# Sequence changes at the interface between a designed minibinder and a DUF4362 domain-containing protein

The target is a DUF4362 domain-containing protein from Bacillaceae.

Target sequence: MIKIKKTSKLLGTVDMHGDIENIDRFKKFINNFDKGQKDSIRVIRYTTEGDPVLRDLEYDGEAIISTFDTRRDKYGKGSINTATCESIEEVETAERTDYLLDDCENIADHTILVIWK

Starting binder sequence: SFKEISPETIEKIKRIVMDAAGVEEVKVRVIPLKKKKRQVVEVKLESGVIFFVFFDKNARFIKVRMNRDPPFTEEEIELYYKVRKLVKEELQ

The predicted pose of the binder on its target:
Amino acid sequence: MIKIKKTSKLLGTVDMHGDIENIDRFKKFINNFDKGQKDSIRVIRYTTEGDPVLRDLEYDGEAIISTFDTRRDKYGKGSINTATCESIEEVETAERTDYLLDDCENIADHTILVIWK
Amino acid sequence: SFKEISPETIEKIKRIVMDAAGVEEVKVRVIPLKKKKRQVVEVKLESGVIFFVFFDKNARFIKVRMNRDPPFTEEEIELYYKVRKLVKEELQ
């Protein structure tokens, strides 16, 4: 099996413009968060140009540390930003569920993942 | 049951987003989040940018969030902060 390296090591969920690989790992992370249990995950999403952006989430039982890494985006400035957040908001509609970081300090990009039905 | 978010409030949010983004048209709907006893005014731009304006079950304003496929452009980040500021000033 060939993973785009992507590969983001096996603990990652990869969103290829709505085609999500390893979605069960993400659902496990959400379940652990809901139960107050420690967990960590890498979520990889792709820009329209095909470049990966990485969000690492580490939940320690009280807070989520989010590291958002855009250094592989060839068409953007590229940065790495770490923020502490307290919760995850889910906005469920008939067609999709948006998972958003919540209660974070000073970030603009709150999106973790969008899951289409 | 949930208190309805007034049409006047929804129109104010719609106008703020349209003026800030410089667009003439947006799609708006109200999404109930029954488990958390919240409701959300969703404002969707043709570009794919979505603003979520959160309210509690009594129609009291909570917060603004923006969703977008990654990465956010610098213009979209500026738009988020502008919309968030204006909505907070209007609704708090």
């Amino acid at each position: 099996m060939i993973k785009i390296k992507k590969t983001s090591k096996l603990l990652g969920t990869v969103d290829m413009h709505g085609d999500i690989e390893n979605i069960d790992r993400f659902k496990k992370f959400i379940n652990n968060f809901d139960k107050g249990q420690k967990d960590s995950i890498r979520v990889i999403r792709y820009t329209t140009e095909g470049d990966p952006v990485l969000r690492d989430l580490e939940y320690d039982g009280e807070a989520i540390i989010s590291t958002f890494d855009t250094r592989r985006d060839k068409y953007g400035k590229g940065s790495i930003n770490t923020a502490t957040c307290e919760s995850i908001e889910e906005v469920e509609t008939a067609e999709r569920t948006d998972y958003l970081l919540d209660d974070c300090e000073n970030i603009a990009d709150h999106t973790i993942l969008v899951i289409w039905k | 049951s949930f208190k309805e978010i007034s049409p006047e409030t929804i129109e104010k949010i719609k106008r703020i987003v349209m003026d800030a983004a410089g667009v003439e048209e947006v799609k708006v709907r109200v999404i109930p989040l029954k488990k958390k006893k919240r409701q959300v005014v969703e404002v969707k731009l043709e570009s794919g940018v979505i603003f979520f304006v959160f309210f509690d079950k009594n129609a009291r304003f909570i917060k603004v969030r923006m969703n977008r496929d990654p990465p956010f452009t610098e213009e979209e980040i500026e738009l988020y902060y502008k919309v968030r500021k204006l909505v907070k000033e209007e609704l708090q």

Every structure and every binding outcome described here was computed; none was measured in the laboratory.

## Strand 4, helix 2 and the loop between them

The first mutant combined p.Met66Tyr, on the binder's strand 4, with p.Tyr80Lys, on its helix 2. It was much less likely to bind than the starting design, by the model, so the starting design remained the best design so far. Binder Met66 had made only marginal contact with the target's Thr111, while binder Tyr80 had rested against the target's Ala108. The mutant's placement on the target was too uncertain for new contacts to be read. Replacing an aromatic ring with a charged chain beside a small nonpolar residue may have hurt, but the two mutations were not separated.

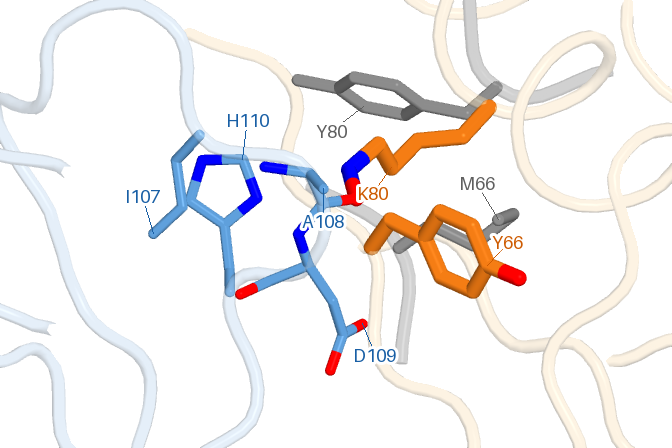
Close-up of p.Tyr80Lys and p.Met66Tyr, with the old side chains in gray, the new ones in orange and the target's Ile107, Ala108, Asp109 and His110 in blue. Only one of the repeated predictions is pictured each time, with dashes for its possible hydrogen bonds; the text counts only contacts that most of the models share.

Next, p.Asp69Glu and p.Phe72Tyr were introduced together in the loop that follows strand 4. This mutant was a poorer predicted binder, and the best design so far was kept. Binder Asp69 had formed a salt bridge with the target's Arg45; Glu69 kept the negative charge but only grazed that arginine. Binder Tyr72 still lay against the target's Asp109, as Phe72 had, and also touched Ala108. The lost salt bridge may have outweighed the added contact, although either mutation could have been responsible.

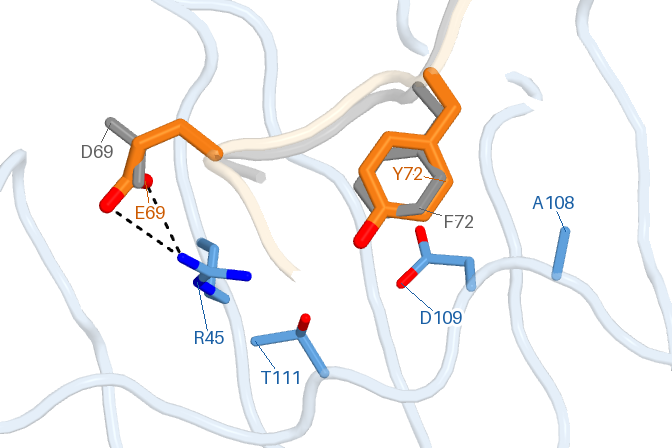
Close-up of p.Phe72Tyr and p.Asp69Glu, with the target's Arg45, Ala108, Asp109 and Thr111.

## The sheet face: strands 1, 3 and 4

Another mutant carried p.Ile31Met on strand 1 and p.Phe52Gln on strand 3. It was predicted to destabilize the complex strongly, and neither mutation was carried forward. In the best design so far, binder Ile31 contacted the target's Val91 and Thr93, and binder Phe52 covered Val91, Asp98 and Leu100. No reliable arrangement was predicted for the mutant. One possible reason is that polar glutamine suited the nonpolar Val91 and Leu100 less well than phenylalanine, but the methionine may have contributed as well.

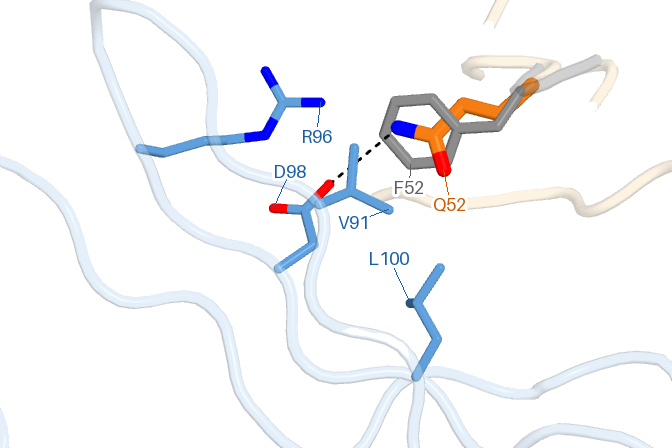
Close-up of p.Phe52Gln, with the target's Val91, Arg96, Asp98 and Leu100.

p.Arg29Gln on strand 1 was then paired with p.Arg65Gly on strand 4. The pair was expected to be a far weaker binder, and the best design so far stood. Binder Arg29 had formed a salt bridge with the target's Glu95 and rested against Thr93; binder Arg65 had paired with Asp102 and touched His110. Both mutations removed a positive charge facing an acidic target residue, which probably explains much of the loss. The share due to each is unknown, because the mutant's pose was unreliable.

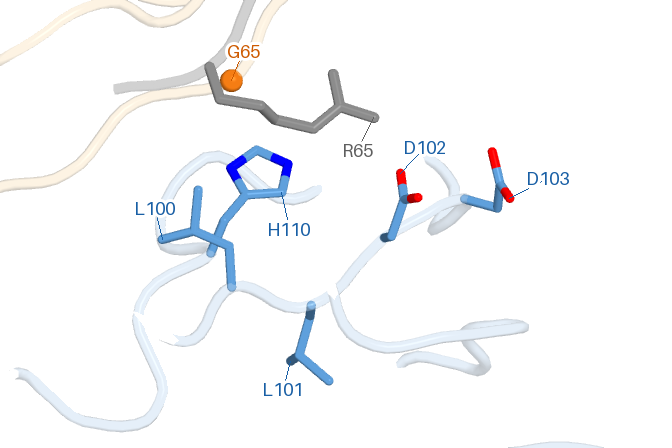
Close-up of p.Arg65Gly, with the target's Leu100, Leu101, Asp102, Asp103 and His110.

A single mutation, p.Phe52Asp, returned to the middle of strand 3. It made the design much less likely to bind, by the model, and was dropped. Phenylalanine had covered the target's Val91, Asp98 and Leu100. Aspartate is smaller and negatively charged, so it offered little to the two nonpolar residues and would be expected to repel Asp98. The new contacts could not be read with confidence, but here the predicted loss belonged to one mutation alone.

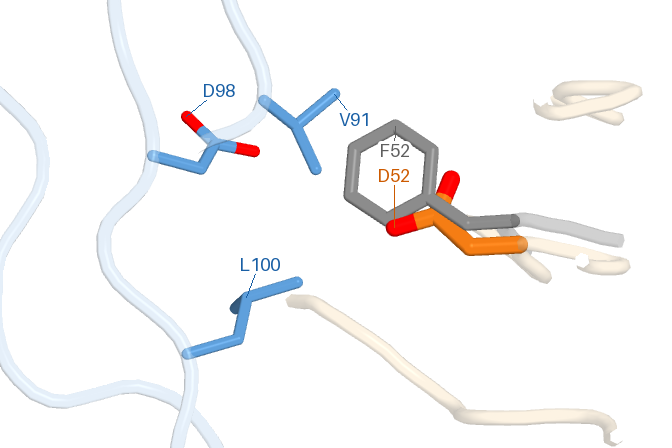
Close-up of p.Phe52Asp, with the target's Val91, Asp98 and Leu100.

The following mutant joined p.Phe54Met on strand 3 to p.Tyr81Gly on helix 2. Its complex was predicted to be greatly destabilized, leaving the best design so far unchanged. Binder Phe54 had lain against the target's Glu89 and Val91, and binder Tyr81 against Ala108. Glycine has no side chain with which to replace the tyrosine's contact, a likely part of the cost. The effect of methionine cannot be isolated, and no dependable pose was available to compare.

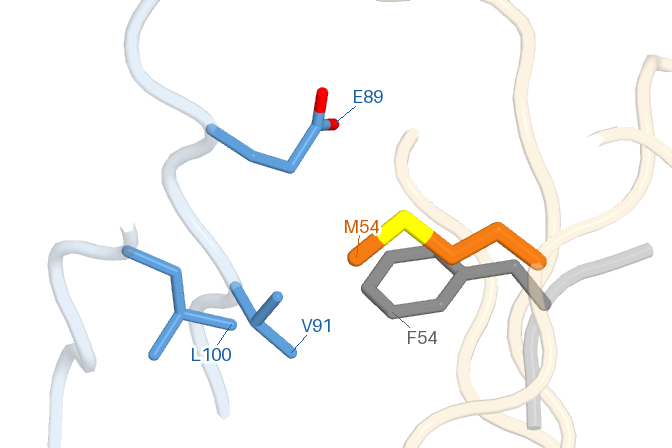
Close-up of p.Phe54Met, with the target's Glu89, Val91 and Leu100.

## Helix 2 and the charged positions of strand 4

p.Tyr81Phe tested the same helix position on its own. The mutant was a poorer predicted binder and was not adopted. Phenylalanine preserved the aromatic ring and even widened its contacts, from the target's Ala108 alone to Asn106, Ile107 and Ala108. What it lacked was the polar hydroxyl group. No hydrogen bond from Tyr81 had been predicted in the best design so far, however, so the contacts do not explain the result.

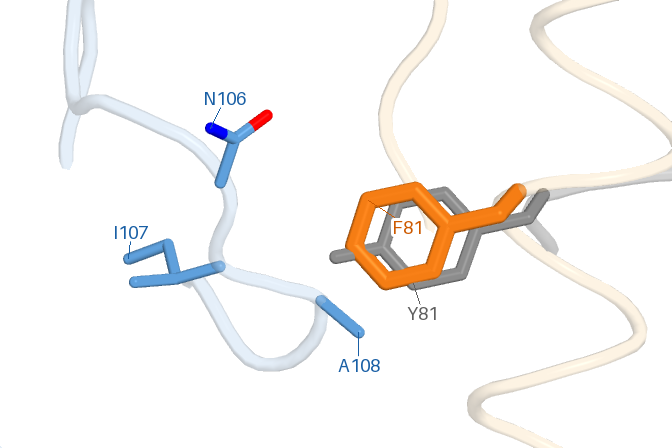
Close-up of p.Tyr81Phe, with the target's Asn106, Ile107 and Ala108.

With p.Lys63Asn and p.Arg65Ser together on strand 4, the design was less likely to bind, by the model, and the previous sequence was retained. Binder Lys63 had bridged the target's Glu89 and Asp102, whereas Asn63 formed only a hydrogen bond to Asp102. Binder Ser65 still touched His110 but lost the salt bridge with Asp102. Binder Tyr80 and Tyr81 gave up their contacts with Ala108 for hydrogen bonds to His110 and the backbone of Ile107. The loss of two positive charges near acidic residues is the simplest explanation, shared between the mutations.

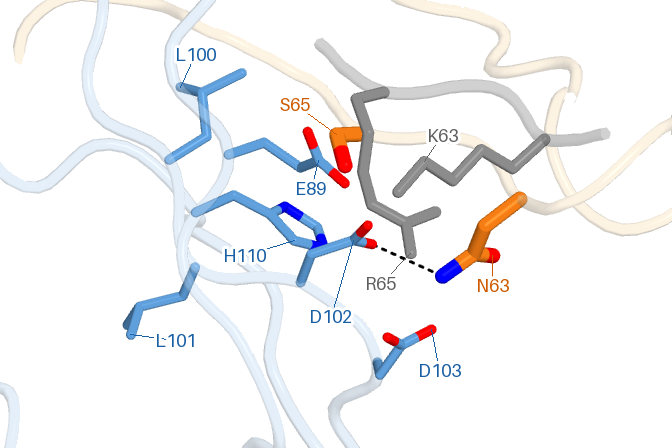
Close-up of p.Arg65Ser and p.Lys63Asn, with the target's Glu89, Leu100, Leu101, Asp102, Asp103 and His110.

p.Arg68Gln altered the loop just beyond strand 4. It was expected to be a weaker binder, so arginine stayed. Both the old and new side chains came only marginally near the target's Arg45 and Thr111. The visible change was next door, where binder Asp69 lost its salt bridge with Arg45. That indirect loss may account for the prediction, though the contacts of residue 68 itself do not.

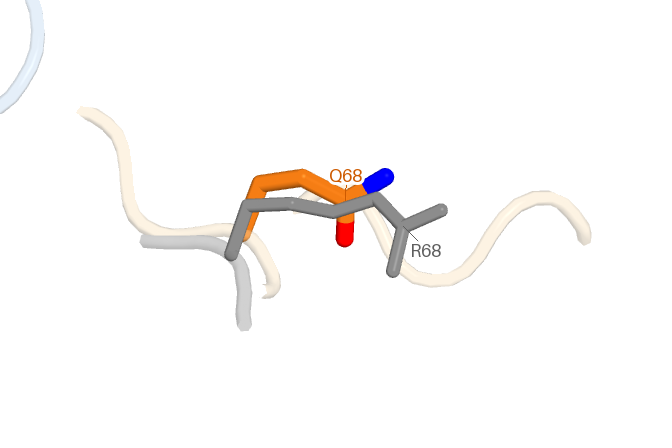
Close-up of p.Arg68Gln, where no target residue is close enough to be drawn.

p.Lys63Arg kept a positive charge on strand 4, yet the mutant was predicted to destabilize the complex. The best design so far therefore kept its lysine. Binder Arg63 held on to the target's Asp102 and gained a salt bridge with Asp103, but gave up the one with Glu89. Charge alone was evidently not enough in the model; losing the link to Glu89 may have mattered, as it may have when asparagine stood here.

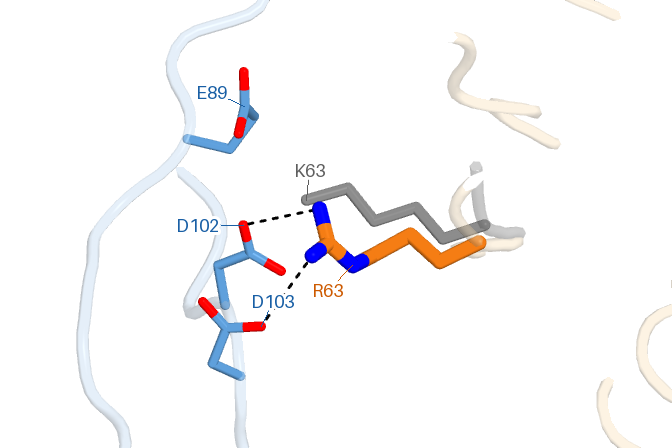
Close-up of p.Lys63Arg, with the target's Glu89, Asp102 and Asp103.

## The loop after strand 4

p.Phe72Ala replaced a large aromatic side chain in this loop with a small one. The mutant was a far better predicted binder and became the best design so far. Binder Phe72 had lain against the target's Asp109, which Ala72 scarcely reached. Elsewhere, binder Glu42 formed a salt bridge with the target's Arg96 and binder Asn67 came against Asp98. In exchange, Tyr80 lost contact with Ala108, and binder Arg29 moved close to the like-charged Arg96. Removing a bulky, nonpolar ring from beside a charged aspartate probably helped.

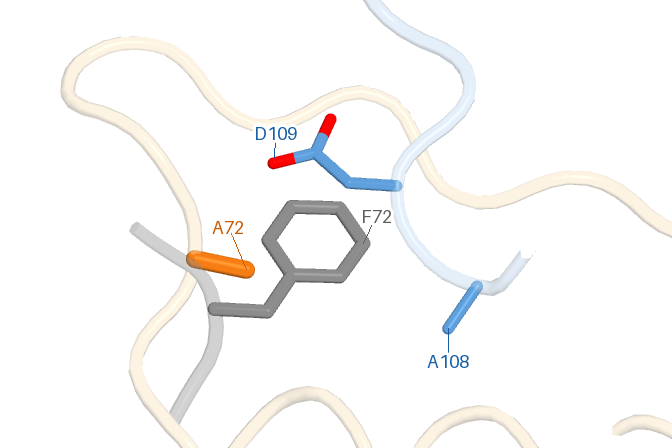
Close-up of p.Phe72Ala, with the target's Ala108 and Asp109.

On this new background, p.Arg68Lys gave a mutant less likely to bind, by the model, and it was set aside. The backbone of binder Arg68 had formed hydrogen bonds to the target's Arg45 and Thr111; Lys68 kept only slight contact with them and with Asp109. The Glu42 salt bridge with Arg96 also disappeared, while binder Met66 gained contact with Ala108 and a backbone hydrogen bond to His110. Lysine preserves the charge, so the lost hydrogen bonds are a more plausible reason than charge.

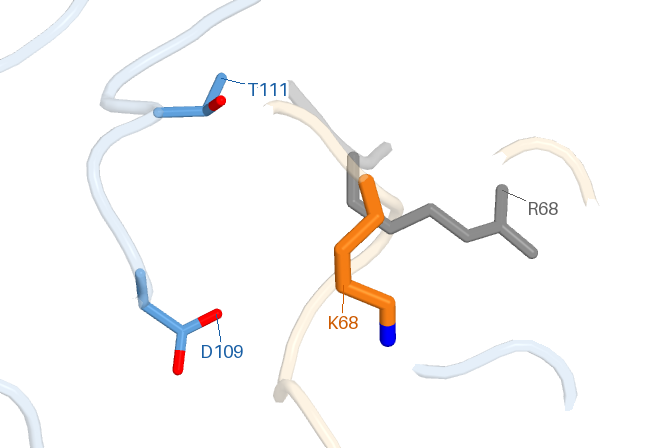
Close-up of p.Arg68Lys, with the target's Asp109 and Thr111.

p.Asn67Ser, at the end of strand 4, was combined with p.Pro70Glu in the loop. The pair was predicted to stabilize the complex, and both mutations were carried into the best design so far. Binder Ser67 kept a hydrogen bond to the target's Asp98 but lost the one to Thr111. Binder Pro70 had rested against His17 and Thr47, while Glu70 formed hydrogen bonds to His17 and Thr48. Binder Asp69 also reached Trp116, although the Glu42 salt bridge with Arg96 was lost. A polar side chain at position 70 may suit these polar neighbors, but the gain cannot be assigned to either mutation.

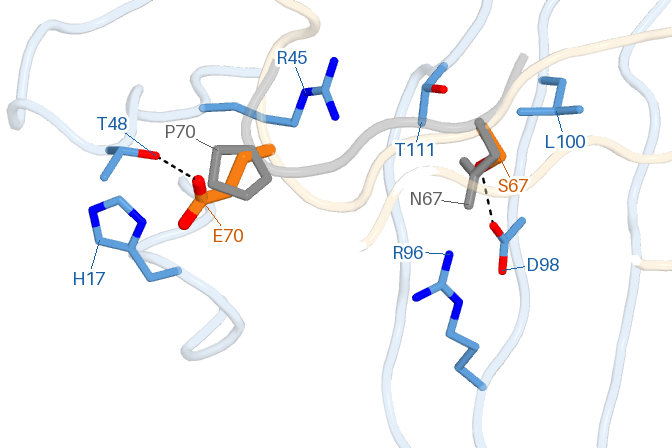
Close-up of p.Asn67Ser and p.Pro70Glu, with the target's His17, Arg45, Thr48, Arg96, Asp98, Leu100 and Thr111.

## The sheet and the loop together

p.Phe52Gln reappeared on strand 3, now alongside p.Glu70Asp in the loop. The model expected essentially unchanged binding, so the best design so far was retained. Binder Gln52 exchanged the coverage of Val91, Asp98 and Leu100 for a hydrogen bond to Asp98. Binder Asp70 kept the hydrogen bond to His17, lost the one to Thr48 and gained a backbone hydrogen bond to Arg45. These gains may have balanced the losses; glutamine was thus not ruled out in every context.

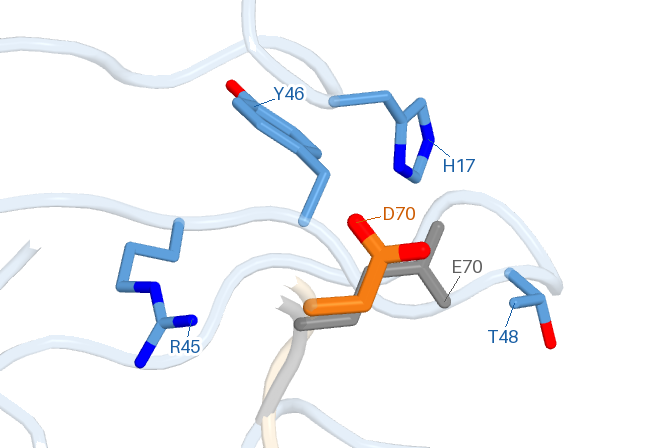
Close-up of p.Glu70Asp, with the target's His17, Arg45, Tyr46 and Thr48.

p.Asp69Glu was next combined with p.Ala72Gly. This mutant was a poorer predicted binder, and neither mutation was kept. Binder Glu69 lost contact with the target's Val114, stayed against Trp116 and gained a salt bridge with Arg96 plus a backbone hydrogen bond to Arg45. Gly72 retained the backbone hydrogen bond to Asp109. Binder Lys44 came close to the like-charged Arg96, a possible cost, but the contacts give no clear explanation.

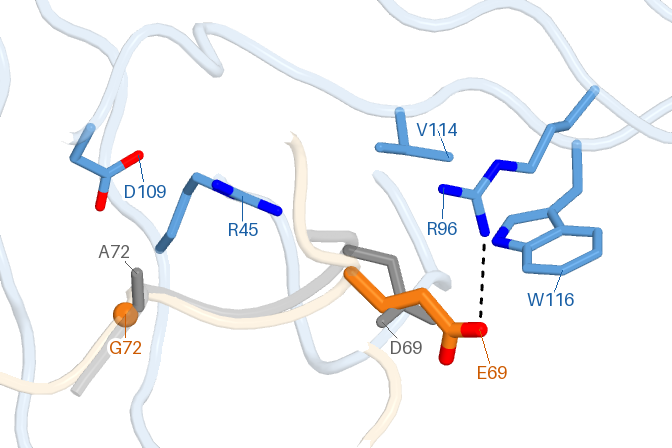
Close-up of p.Asp69Glu and p.Ala72Gly, with the target's Arg45, Arg96, Asp109, Val114 and Trp116.

p.Arg65Gln on strand 4 was paired with p.Glu70Val in the loop. Predicted binding was about the same, and the existing sequence was kept. Binder Gln65 lost the salt bridge with the target's Asp102 and contact with His110, but stayed against Leu100 and formed a hydrogen bond to the backbone of Leu101. Val70 lost the side-chain hydrogen bonds to His17 and Thr48, yet touched Thr48 and gained a backbone hydrogen bond to Arg45. The new contacts may have offset the old.

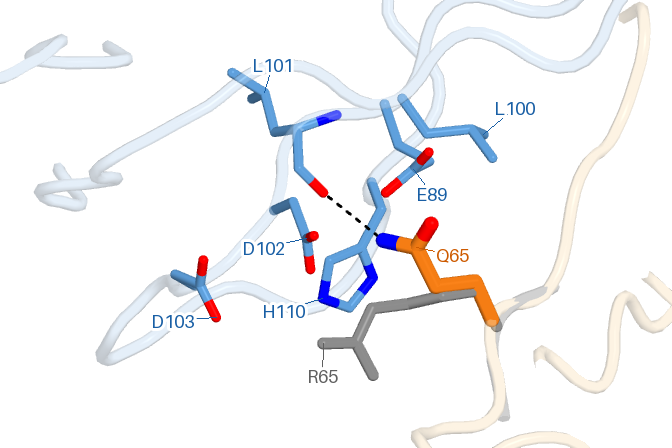
Close-up of p.Arg65Gln, with the target's Glu89, Leu100, Leu101, Asp102, Asp103 and His110.

The overall best design carried p.Phe72Ala, p.Asn67Ser and p.Pro70Glu, and was a far better predicted binder than the starting design.

Final binder sequence: SFKEISPETIEKIKRIVMDAAGVEEVKVRVIPLKKKKRQVVEVKLESGVIFFVFFDKNARFIKVRMSRDEPATEEEIELYYKVRKLVKEELQ

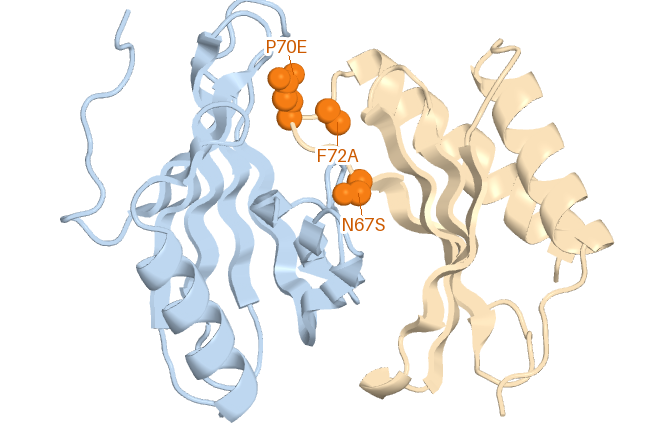
The whole final complex, with the target in pale blue, the binder in pale orange and the side chains that differ from the start as orange spheres.

## What this target wants from a binder

The predictions favored a nonpolar patch flanked by positive charges. Binder Ile31, Leu33, Phe52 and Phe54 covered the target's strand residues around Val91, Thr93 and Leu100. At position 52, aspartate was strongly disfavored, while glutamine failed in one pairing and was tolerated in another. An acidic side chain facing Asp98 is therefore the clearer thing to avoid.

Around the patch, binder Arg29, Lys63 and Arg65 met the target's Glu95, Glu89 and Asp102. Lysine was the best residue tried at 63, where even arginine fared worse. Position 65 was more forgiving: glutamine was tolerated in a pair, whereas glycine and serine appeared only in poorer pairs.

In the loop, the predictions favored arginine at 68 over glutamine or lysine, and small alanine at 72 over bulky phenylalanine. Glycine at 72 and glutamate at 69 gained no support, though they were never tested alone. Serine at 67 and glutamate at 70 improved the design together; aspartate or valine at 70 did about as well in pairs, so that position's exact need remains open. On helix 2, the model favored keeping Tyr81, since phenylalanine alone was worse, while the evidence for Tyr80 came only from a paired change.